# Antibody Fv variants against a bacterial CsbD-like domain-containing protein

Target, a CsbD-like domain-containing protein: MNKDIFQGKWKQLKGEIKQRWADLTDDDIMGIEGKSDKLAGILQEKYGYSREQAEEEVDQFLDLYADESKEKR

Starting Fv, with each chain numbered sequentially: VH: QITLKESGPTLVKPTQTLTLTCTFSGFSLSFSGVGVSWIRQPPGKALEWLALILSNGKTYNNPSLKSRLTVTKDTSKNQVVLTMTNMDPVDTATYYCARSTKHFSFDYWGQGTLVTVSS VL: DIQMTQSPSSLSTSVGDRVTITCRASQGVFYPLAWYQQKPGKAPKLLIYEASTLQSGVASRFSGSGSGTDFTFTISSLQPEDVATYFCQQGFGMPRTFGQGTKLEIK

Structure prediction before any mutation:
């Protein structure tokens, strides 16, 4: 998922992020503002991930996210 | 219909390198949404996750085996290849490839191939 | 690594009985918790993902519940074809890890 697509999908991803990391508050989610580096930082803070672990989990989550517009291809 | 199948040698000598190929159909690694993992099961023991490759070509290896594992893909052939160096009798196991989902689970599996490591 | 400990290690019960298997994680694993069925000589089959969501095509007698570190897998009424080994798997941490399994038999 490229950076533009990630930011364009941010509203849809918020729900999945809250489901995946349920301890994140609404303020935590708002602070991410569609930036994967900020999500990784909040995961370090709230779940005690190392930076490397947080980045790996975010990358896998985002890459595995299925694009709902996939059928148009 | 989604299928995966493992192929490669069934007998390997200690210190040799194992190369296994996963050939799959019914889905593609050309697009995001799924990945392919390698998972092994020693006889009578728990499953052990080995590695994941994503559609973007990024790979993630089990830290306990990190330096021994390489995973590559050939997207046009619907193939993923596992290479595992310095095999030892403790690596004797059934090796599976499986489709990884956004729920971090494995929804379709190959039948598995038993790899025996012995002299 | 997050350890997944299942209980019991084996279970023998009668057709029609309710079966309960538990899985305990060494730390919180939240929602990415799956359950698999494996018959001898076969690959695992995904039954439940996200702790409680039934995989498509899986019979409704199978269910899962729990959160955090303690998870439960239930067969509401045991059928003869349910003889197998059952595994939990966490998808929260790296590496992903599996329970040691619970072997289910019929008396």
């Amino acid at each position: 998922m490229n950076k533009d697509i990630f930011q364009g999908k941010w509203k849809q991803l918020k729900g999945e992020i809250k489901q995946r990391w349920a301890d994140l508050t609404d303020d935590d989610i708002m602070g991410i503002e569609g930036k994967s580096d900020k999500l990784a930082g909040i995961l370090q803070e709230k779940y005690g991930y190392s930076r490397e672990q947080a980045e790996e989990e975010v990358d896998q989550f985002l890459d595995l996210y299925a694009d709902e517009s996939k059928e148009k291809r | 219909q989604i299928t995966l199948k493992e192929s490669g040698p069934t007998l390997v000598k200690p210190t040799q390198t194992l190369t296994l190929t996963c050939t799959f159909s019914g889905f593609s690694l050309s697009f995001s949404g799924v990945g392919v993992s390698w998972i092994r099961q020693p006889p009578g023991k728990a499953l052990e996750w080995l590695a994941l490759i994503l559609s973007n070509g990024k790979t993630y290896n089990n830290p306990s085996l990190k330096s021994r594992l390489t995973v590559t893909k050939d997207t046009s052939k619907n193939q993923v290849v596992l290479t595992m160096t310095n095999m030892d009798p403790v690596d004797t196991a059934t090796y599976y490839c499986a489709r990884s989902t956004k729920h971090f689970s494995f929804d379709y599996w190959g039948q598995g191939t038993l790899v025996t490591v012995s002299s | 690594d997050i350890q997944m400990t299942q209980s019991p290690s084996s279970l023998s019960t009668s057709v029609g009985d309710r079966v309960t298997i538990t899985c305990r994680a060494s730390q919180g694993v939240f929602y990415p918790l799956a359950w698999y069925q494996q018959k001898p000589g076969k690959a695992p089959k995904l039954l439940i993902y996200e702790a409680s969501t039934l995989q498509s095509g899986v019979a409704s007698r199978f269910s899962g519940s729990g959160s955090g570190t303690d998870f439960t897998f239930t067969i509401s009424s045991l059928q003869p074809e349910d003889v197998a080994t059952y595994f939990c798997q966490q998808g929260f941490g790296m590496p992903r890890t599996f329970g040691q399994g619970t072997k289910l038999e019929i008396k």

All structures and binding changes described here were predicted by computation, and none was observed in an experiment.

## CDR-H2 and the light-chain loops

Candidate 1, heavy-chain Lys58→Tyr + light-chain Met94→Lys, behaved in the predictions as a poorer binder than the starting design, which served as the baseline. It removed a positive charge from CDR-H2 and added one to CDR-L3. Neither design could be placed reliably on the target, so contacts could not explain the decline. Both mutations were dropped.

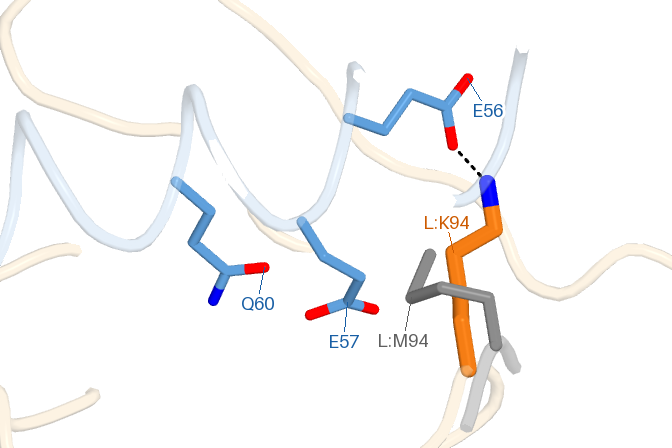
Light-chain Met94→Lys, with the old side chain in gray, the new one in orange, and target Glu56, Glu57 and Gln60 in blue. The close-ups each come from a single predicted structure, whose polar contacts are dashed; only those that persist from model to model count as bonds in the text.

Candidate 2 carried light-chain Glu50→Tyr + Met94→Arg and roughly matched the baseline in predicted binding. Losing an acid in CDR-L2 and gaining a base in CDR-L3 made the binder more positive, but its position on this acidic target remained uncertain. The baseline stood.

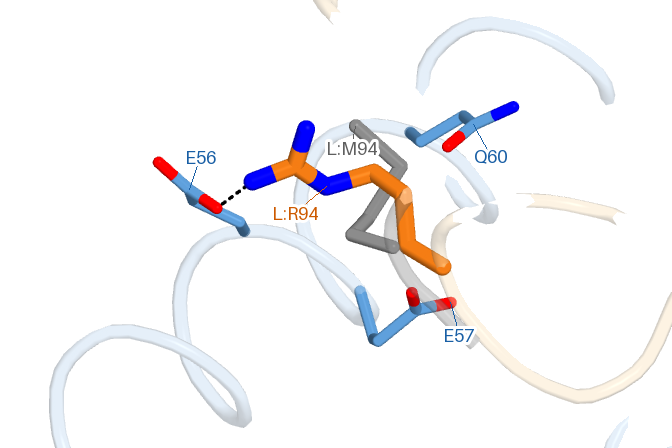
Light-chain Met94→Arg, shown with target Glu56, Glu57 and Gln60.

Candidate 3, the heavy-chain Leu54→Val + light-chain Arg96→Ser variant, was modelled as a weaker binder than the baseline. It shortened a hydrophobic side chain in CDR-H2 and removed a long, charged one from CDR-L3. With no dependable structure of the complex, the loss could not be traced to either mutation, and neither was kept.

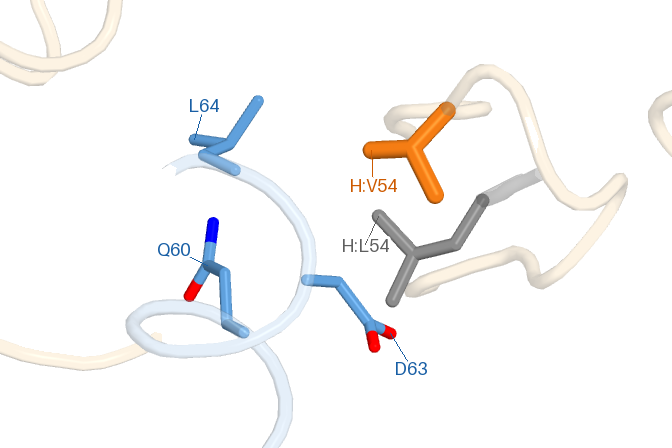
Heavy-chain Leu54→Val, shown with target Gln60, Asp63 and Leu64.

## CDR-L3 and CDR-H3

In candidate 4, light-chain Phe92→Leu was predicted to make the Fv a far tighter binder. The complex now had a well-defined arrangement, in which this CDR-L3 leucine rested against target Tyr47 and its backbone hydrogen-bonded to target Tyr49. The smaller hydrophobic side chain may have fitted more easily beside the tyrosines in this background, although there were no reliable phenylalanine contacts for comparison. This became the baseline.

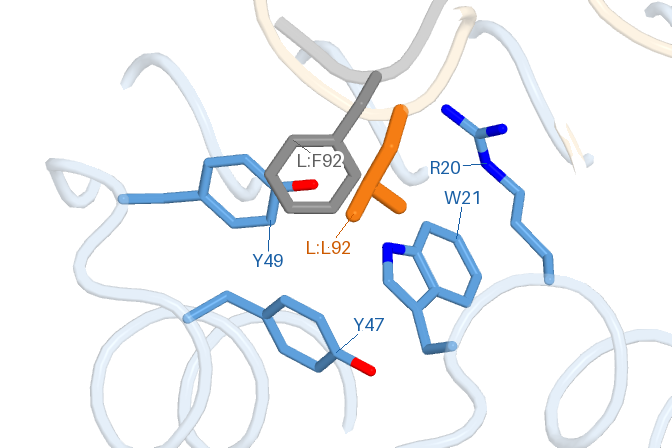
Light-chain Phe92→Leu, shown with target Arg20, Trp21, Tyr47 and Tyr49.

As for light-chain Arg96→Trp, candidate 5 ended up with far worse predicted binding. The arginine had formed a salt bridge with target Glu57 and a hydrogen bond with target Gln60, despite lying near the positive target Arg20. A bulky, neutral tryptophan cannot supply that salt bridge, which may be why the binding arrangement became uncertain again. Arginine stayed.

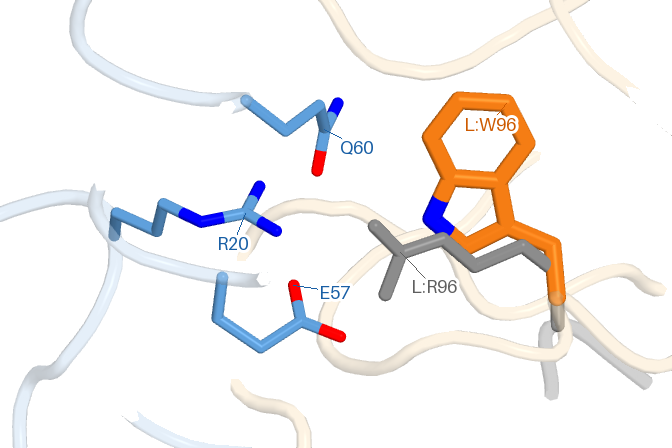
Light-chain Arg96→Trp, shown with target Arg20, Glu57 and Gln60.

Following heavy-chain Phe104→Arg in candidate 6, computed affinity fell steeply. The CDR-H3 phenylalanine had nestled among target Arg20, Gln60, Phe61 and Leu64, whereas the variant could not be positioned with confidence. In this background, trading that packing for a positive charge near target Arg20 was apparently too costly. The mutation was not carried forward.

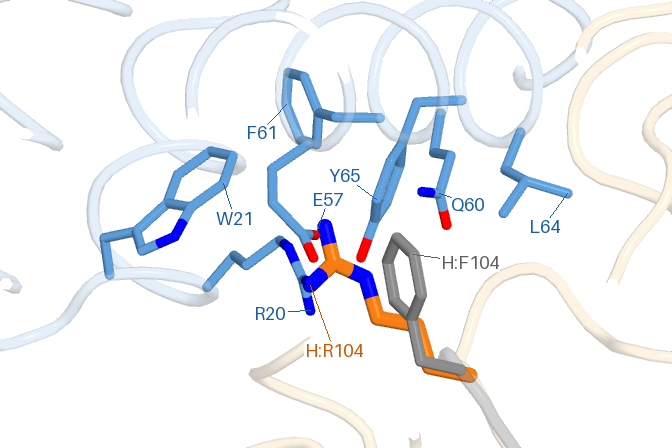
Heavy-chain Phe104→Arg laid onto the earlier design's pose, with target residues including Arg20, Gln60, Phe61 and Leu64.

## The CDR1 loops and CDR-L3

Candidate 7, heavy-chain Gly35→Gln + light-chain Phe30→His, behaved as an improved binder in the predictions. The CDR-H1 glycine had only grazed target Leu64. Glutamine hydrogen-bonded to the backbone and side chain of target Gln60 and to target Asp63, and it packed against target Gln60 and Leu64. In CDR-L1, histidine kept the phenylalanine's contact with target Ala22 and replaced packing on target Asp23 with a hydrogen bond.

Nearby, heavy-chain Tyr60 gained a hydrogen bond to target Asp59, and target Asp63 traded contacts with heavy-chain Ser32 and Gly33 for a bond to the backbone of heavy-chain Ser55. Both mutations gave polar target groups a polar partner, a plausible source of the gain, but their shares could not be separated. Both entered the baseline.

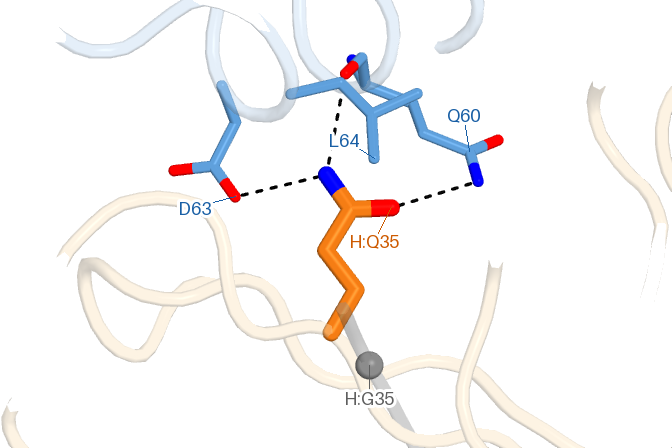
Heavy-chain Gly35→Gln, shown with target Gln60, Asp63 and Leu64.

Candidate 8 carried light-chain Gly93→Leu and stood about level with the baseline in modelled binding. Glycine had made only glancing contact with target Tyr49 and Glu57, while leucine lay against target Tyr49 and Gln53. The extra packing brought no evident benefit, and glycine was retained.

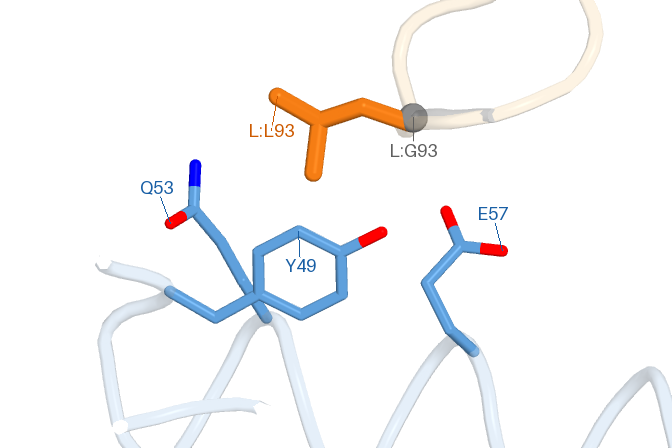
Light-chain Gly93→Leu, shown with target Tyr49, Gln53 and Glu57.

Candidate 9, the light-chain Gly91→Gln variant, was essentially no different from the baseline in predicted binding. Both residues hydrogen-bonded to target Arg20 through their backbone, which probably made the side chain unimportant. Neighboring light-chain residues gained some packing and lost some, and the mutation was left out.

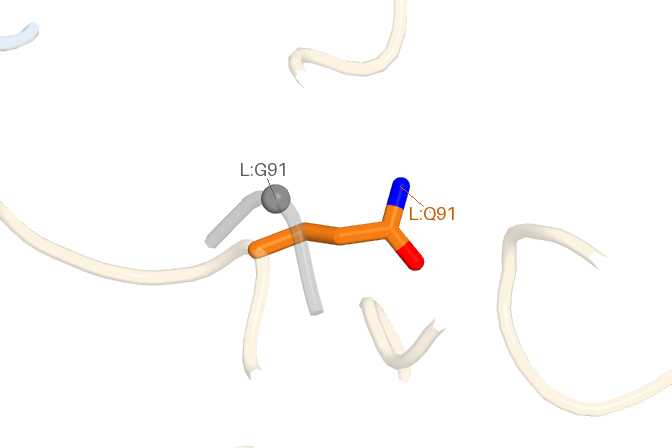
Light-chain Gly91→Gln, with no target residue near enough to be drawn.

## CDR-H1, the base of CDR-H3 and CDR-L2

In candidate 10, heavy-chain Phe27→Leu was predicted to make binding neither appreciably tighter nor looser. Neither side chain at this CDR-H1 position made lasting contact with the target, consistent with the lack of effect. The baseline was unchanged.

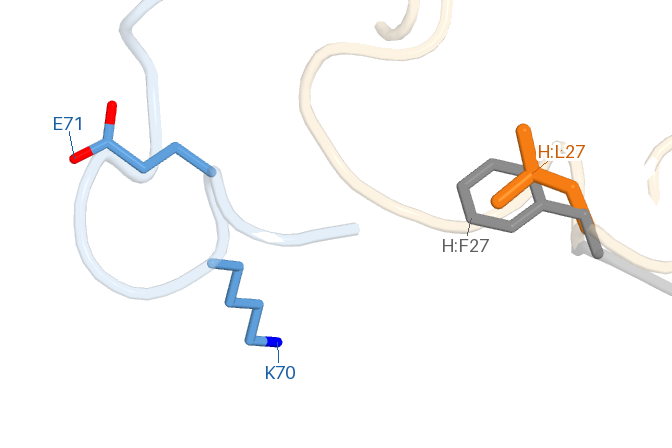
Heavy-chain Phe27→Leu, shown with target Lys70 and Glu71.

With heavy-chain Ser100→Thr + Tyr108→Glu, candidate 11 ended up binding about as well as before in the model. Threonine, like serine, merely brushed target Gln60, and neither tyrosine nor glutamate engaged the target steadily. These CDR-H3 positions seemed to contribute little directly, and neither mutation was kept.

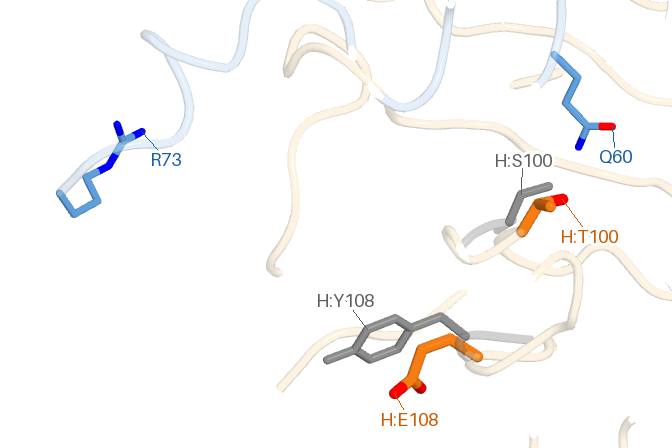
Heavy-chain Ser100→Thr + Tyr108→Glu, shown with target Gln60 and Arg73.

After heavy-chain Arg99→Tyr + light-chain Glu50→Leu in candidate 12, computed affinity was roughly maintained. Heavy-chain position 99 had no persistent target contact before or after, while light-chain position 50 exchanged a hydrogen bond to target Gln19 for packing against it. Among other shifts, heavy-chain Lys102 gained a salt bridge with target Glu16 and lost packing on target Tyr65. These exchanges may have cancelled out, and the baseline stood.

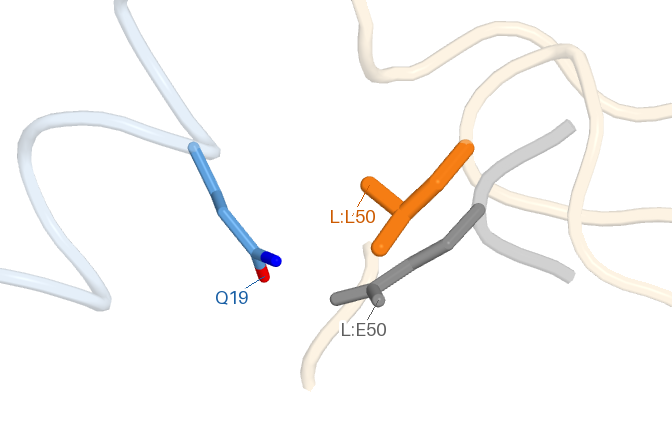
Light-chain Glu50→Leu, shown with target Gln19.

## The CDR3 loops and CDR-H2

Candidate 13, heavy-chain Phe104→Arg + light-chain Leu92→Phe, behaved as a better binder than the baseline in the predictions, and the Fv shifted on the target. The restored light-chain phenylalanine packed against both target Tyr47 and Tyr49, where leucine had packed only against the former. It kept the backbone hydrogen bond to target Tyr49 but lost one to target Arg20. Light-chain His30 also reached target Tyr47. Heavy-chain Arg104 lay against target Arg20 despite their like charges, and gave up packing on target Gln60, Phe61 and Leu64.

Each of the incoming residues had fared much worse in an earlier background, and the contacts did not fully explain the reversal. The shifted arrangement, perhaps supported by the mutations from candidate 7, may have accommodated them. The pair joined the baseline.

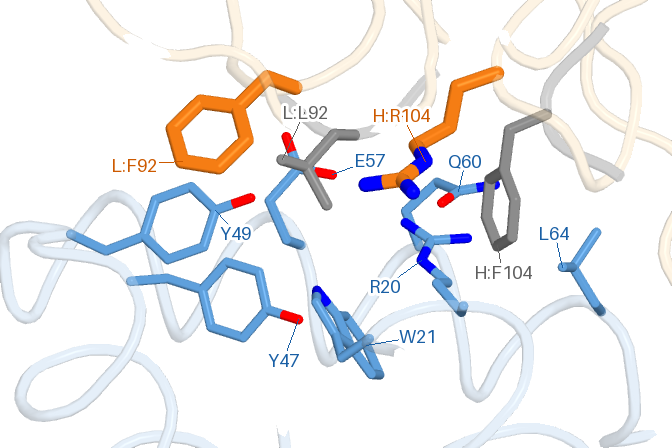
Heavy-chain Phe104→Arg + light-chain Leu92→Phe, with target residues including Arg20, Tyr47, Tyr49 and Gln60.

Candidate 14 carried heavy-chain Leu54→Arg + Arg104→Gln and fell far short of the baseline in predicted binding. The CDR-H2 leucine had lain across target Asp59, Gln60 and Asp63. Its replacement lost the packing on target Gln60 but formed a salt bridge with target Glu56 and a hydrogen bond to that residue's backbone. Heavy-chain Gln104 relieved the like-charge pairing and hydrogen-bonded to target Arg20.

However, heavy-chain Tyr60 lost its hydrogen bond to target Asp59, and heavy-chain Lys102 no longer packed against target Leu64. These losses may have outweighed the new bonds, though neither mutation could be blamed alone. Both were discarded.

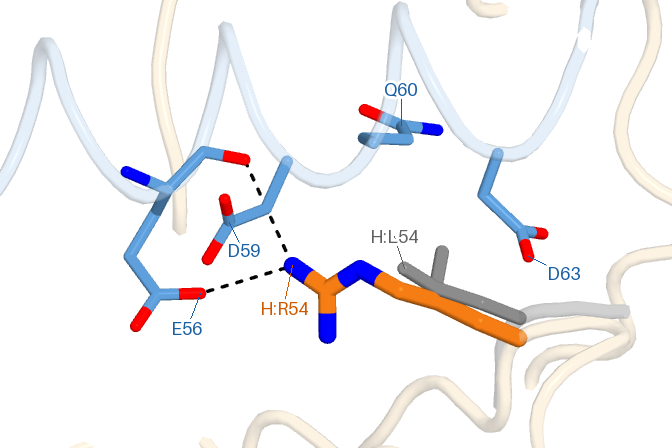
Heavy-chain Leu54→Arg, shown with target Glu56, Asp59, Gln60 and Asp63.

Candidate 15, the heavy-chain Arg104→Tyr + light-chain Gly93→Leu variant, was modelled as a weaker binder than the baseline. Tyrosine kept the packing on target Arg20, added a hydrogen bond to it, and reached target Gln60 and Leu64. Leucine met target Tyr49, whereas glycine had only skimmed target Glu57. These richer contacts did not explain the decline. The leucine had been neutral in candidate 8, but that preceded the shift in the complex, so tyrosine could not be singled out. Neither was kept.

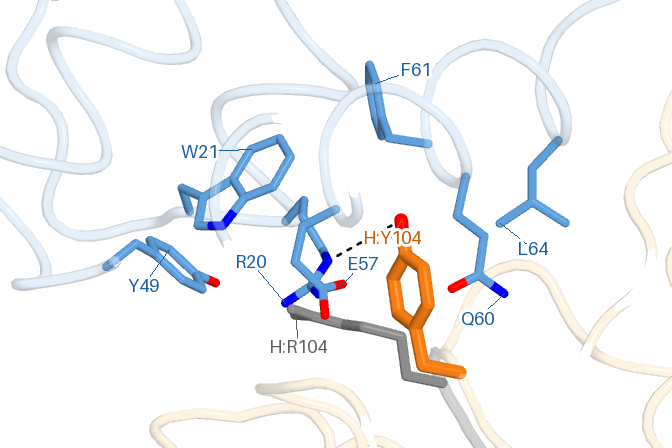
Heavy-chain Arg104→Tyr, with target residues including Arg20, Gln60, Phe61 and Leu64.

In candidate 16, heavy-chain Leu52→Glu + light-chain Phe92→Asn was predicted to make the Fv a looser binder. Heavy-chain position 52, in CDR-H2, had only marginal contact with target Gln60 either way. Asparagine preserved the backbone hydrogen bond to target Tyr49 and added one from its side chain, but lost the ring's packing against target Tyr47 and Tyr49. That loss was a plausible cause, as was placing glutamate near an acidic helix. The baseline was retained.

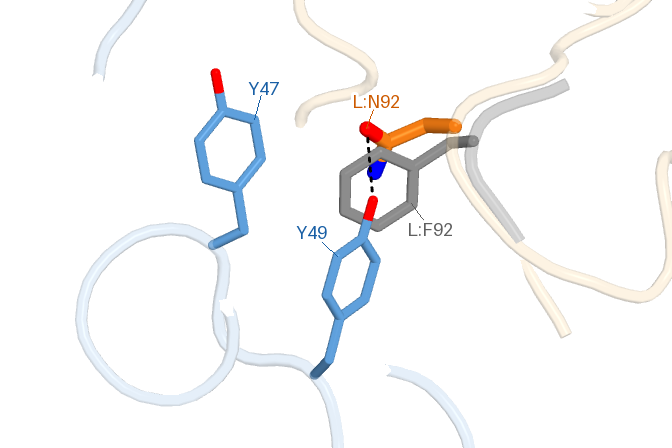
Light-chain Phe92→Asn, shown with target Tyr47 and Tyr49.

## Along the target's acidic helix

Following heavy-chain Gln35→Arg in candidate 17, computed affinity decreased sharply. Arginine packed against target Leu64 but made none of glutamine's hydrogen bonds to target Gln60 and Asp63. Heavy-chain Leu54 also lost contact with target Asp59, as did light-chain Met94 with target Glu56 and Glu57. New hydrogen bonds from light-chain Arg96 and the backbone of heavy-chain Lys102 apparently did not compensate. Arginine was probably too long to reproduce the bonding geometry, and glutamine stayed.

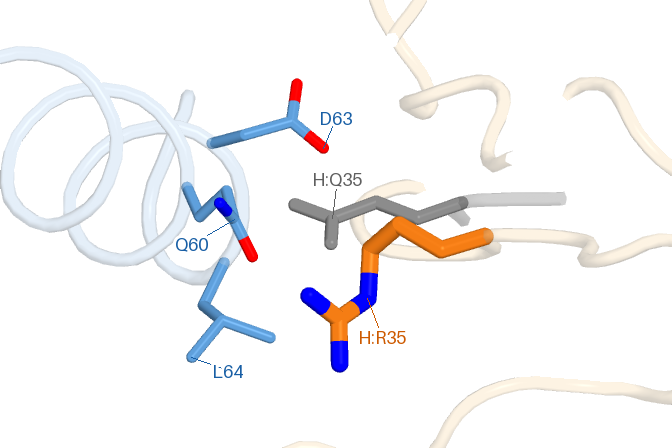
Heavy-chain Gln35→Arg, shown with target Gln60, Asp63 and Leu64.

As for heavy-chain Phe31→Arg + light-chain Met94→Leu, candidate 18 ended up with about the same predicted binding as the baseline. The CDR-H1 phenylalanine had no stable target contact, and arginine scarcely reached target Glu71. Leucine kept methionine's packing on target Glu56 but lost its packing on target Gln60 and its backbone hydrogen bond to target Glu57. A new bond from the backbone of heavy-chain Lys102 to target Arg20 may have offset this. Neither mutation was adopted.

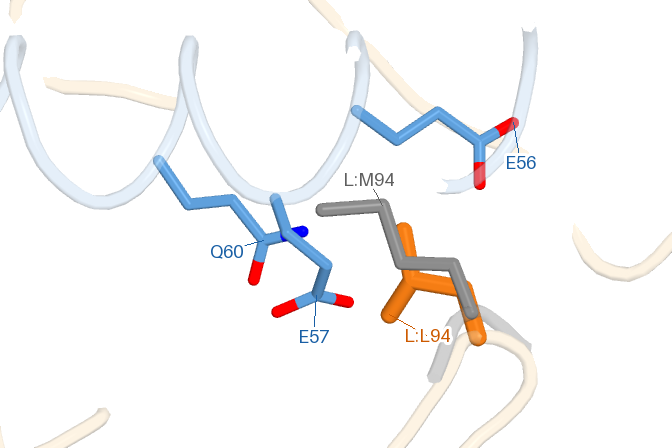
Light-chain Met94→Leu, shown with target Glu56, Glu57 and Gln60.

## The whole interface

Candidate 13 was the best design overall, with a confidently modelled interface and far better predicted binding than the start. It differed from the start by heavy-chain Gly35→Gln + heavy-chain Phe104→Arg + light-chain Phe30→His, since light-chain position 92 had returned to phenylalanine.

Final sequence: VH: QITLKESGPTLVKPTQTLTLTCTFSGFSLSFSGVQVSWIRQPPGKALEWLALILSNGKTYNNPSLKSRLTVTKDTSKNQVVLTMTNMDPVDTATYYCARSTKHRSFDYWGQGTLVTVSS VL: DIQMTQSPSSLSTSVGDRVTITCRASQGVHYPLAWYQQKPGKAPKLLIYEASTLQSGVASRFSGSGSGTDFTFTISSLQPEDVATYFCQQGFGMPRTFGQGTKLEIK

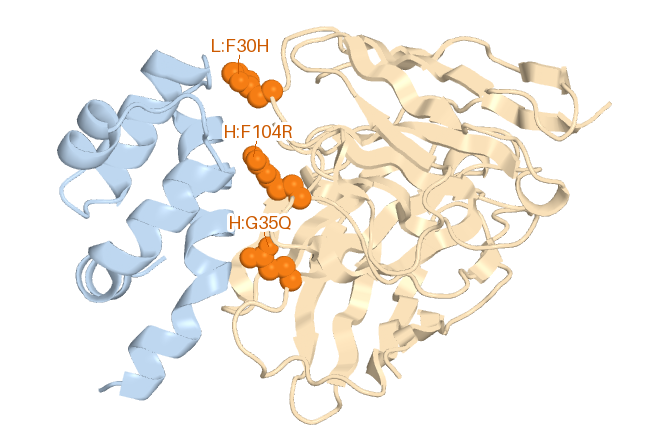
The final complex, with the target in pale blue, the binder in pale orange, and side chains that differ from the start as orange spheres.

Along the target helix from Glu56 to Leu64, the predictions favored well-placed polar side chains. The clearest cases were glutamine at heavy-chain position 35, hydrogen-bonding to target Gln60 and Asp63, and arginine at light-chain position 96, pairing with target Glu57. Heavy-chain Leu54 and light-chain Met94 supplied nonpolar packing, while heavy-chain Lys58 and Tyr60 engaged target Asp59.

Beside target Tyr47 and Tyr49, the predictions favored a hydrophobic residue at light-chain position 92, with light-chain His30 nearby offering a hydrogen bond to target Asp23. The preferred residue at heavy-chain position 104 depended on its surroundings: phenylalanine alongside light-chain Leu92 early on, and arginine alongside light-chain Phe92 in the shifted complex.

The predictions argued against arginine at heavy-chain position 35 and tryptophan at light-chain position 96. Combinations that replaced heavy-chain Leu54 or made light-chain position 92 polar also fared poorly, and mutations at the fringe of the interface made little difference. Extra contacts or positive charge alone did not reliably improve predicted binding, and a mutation's effect needed reassessing once the rest of the interface had changed.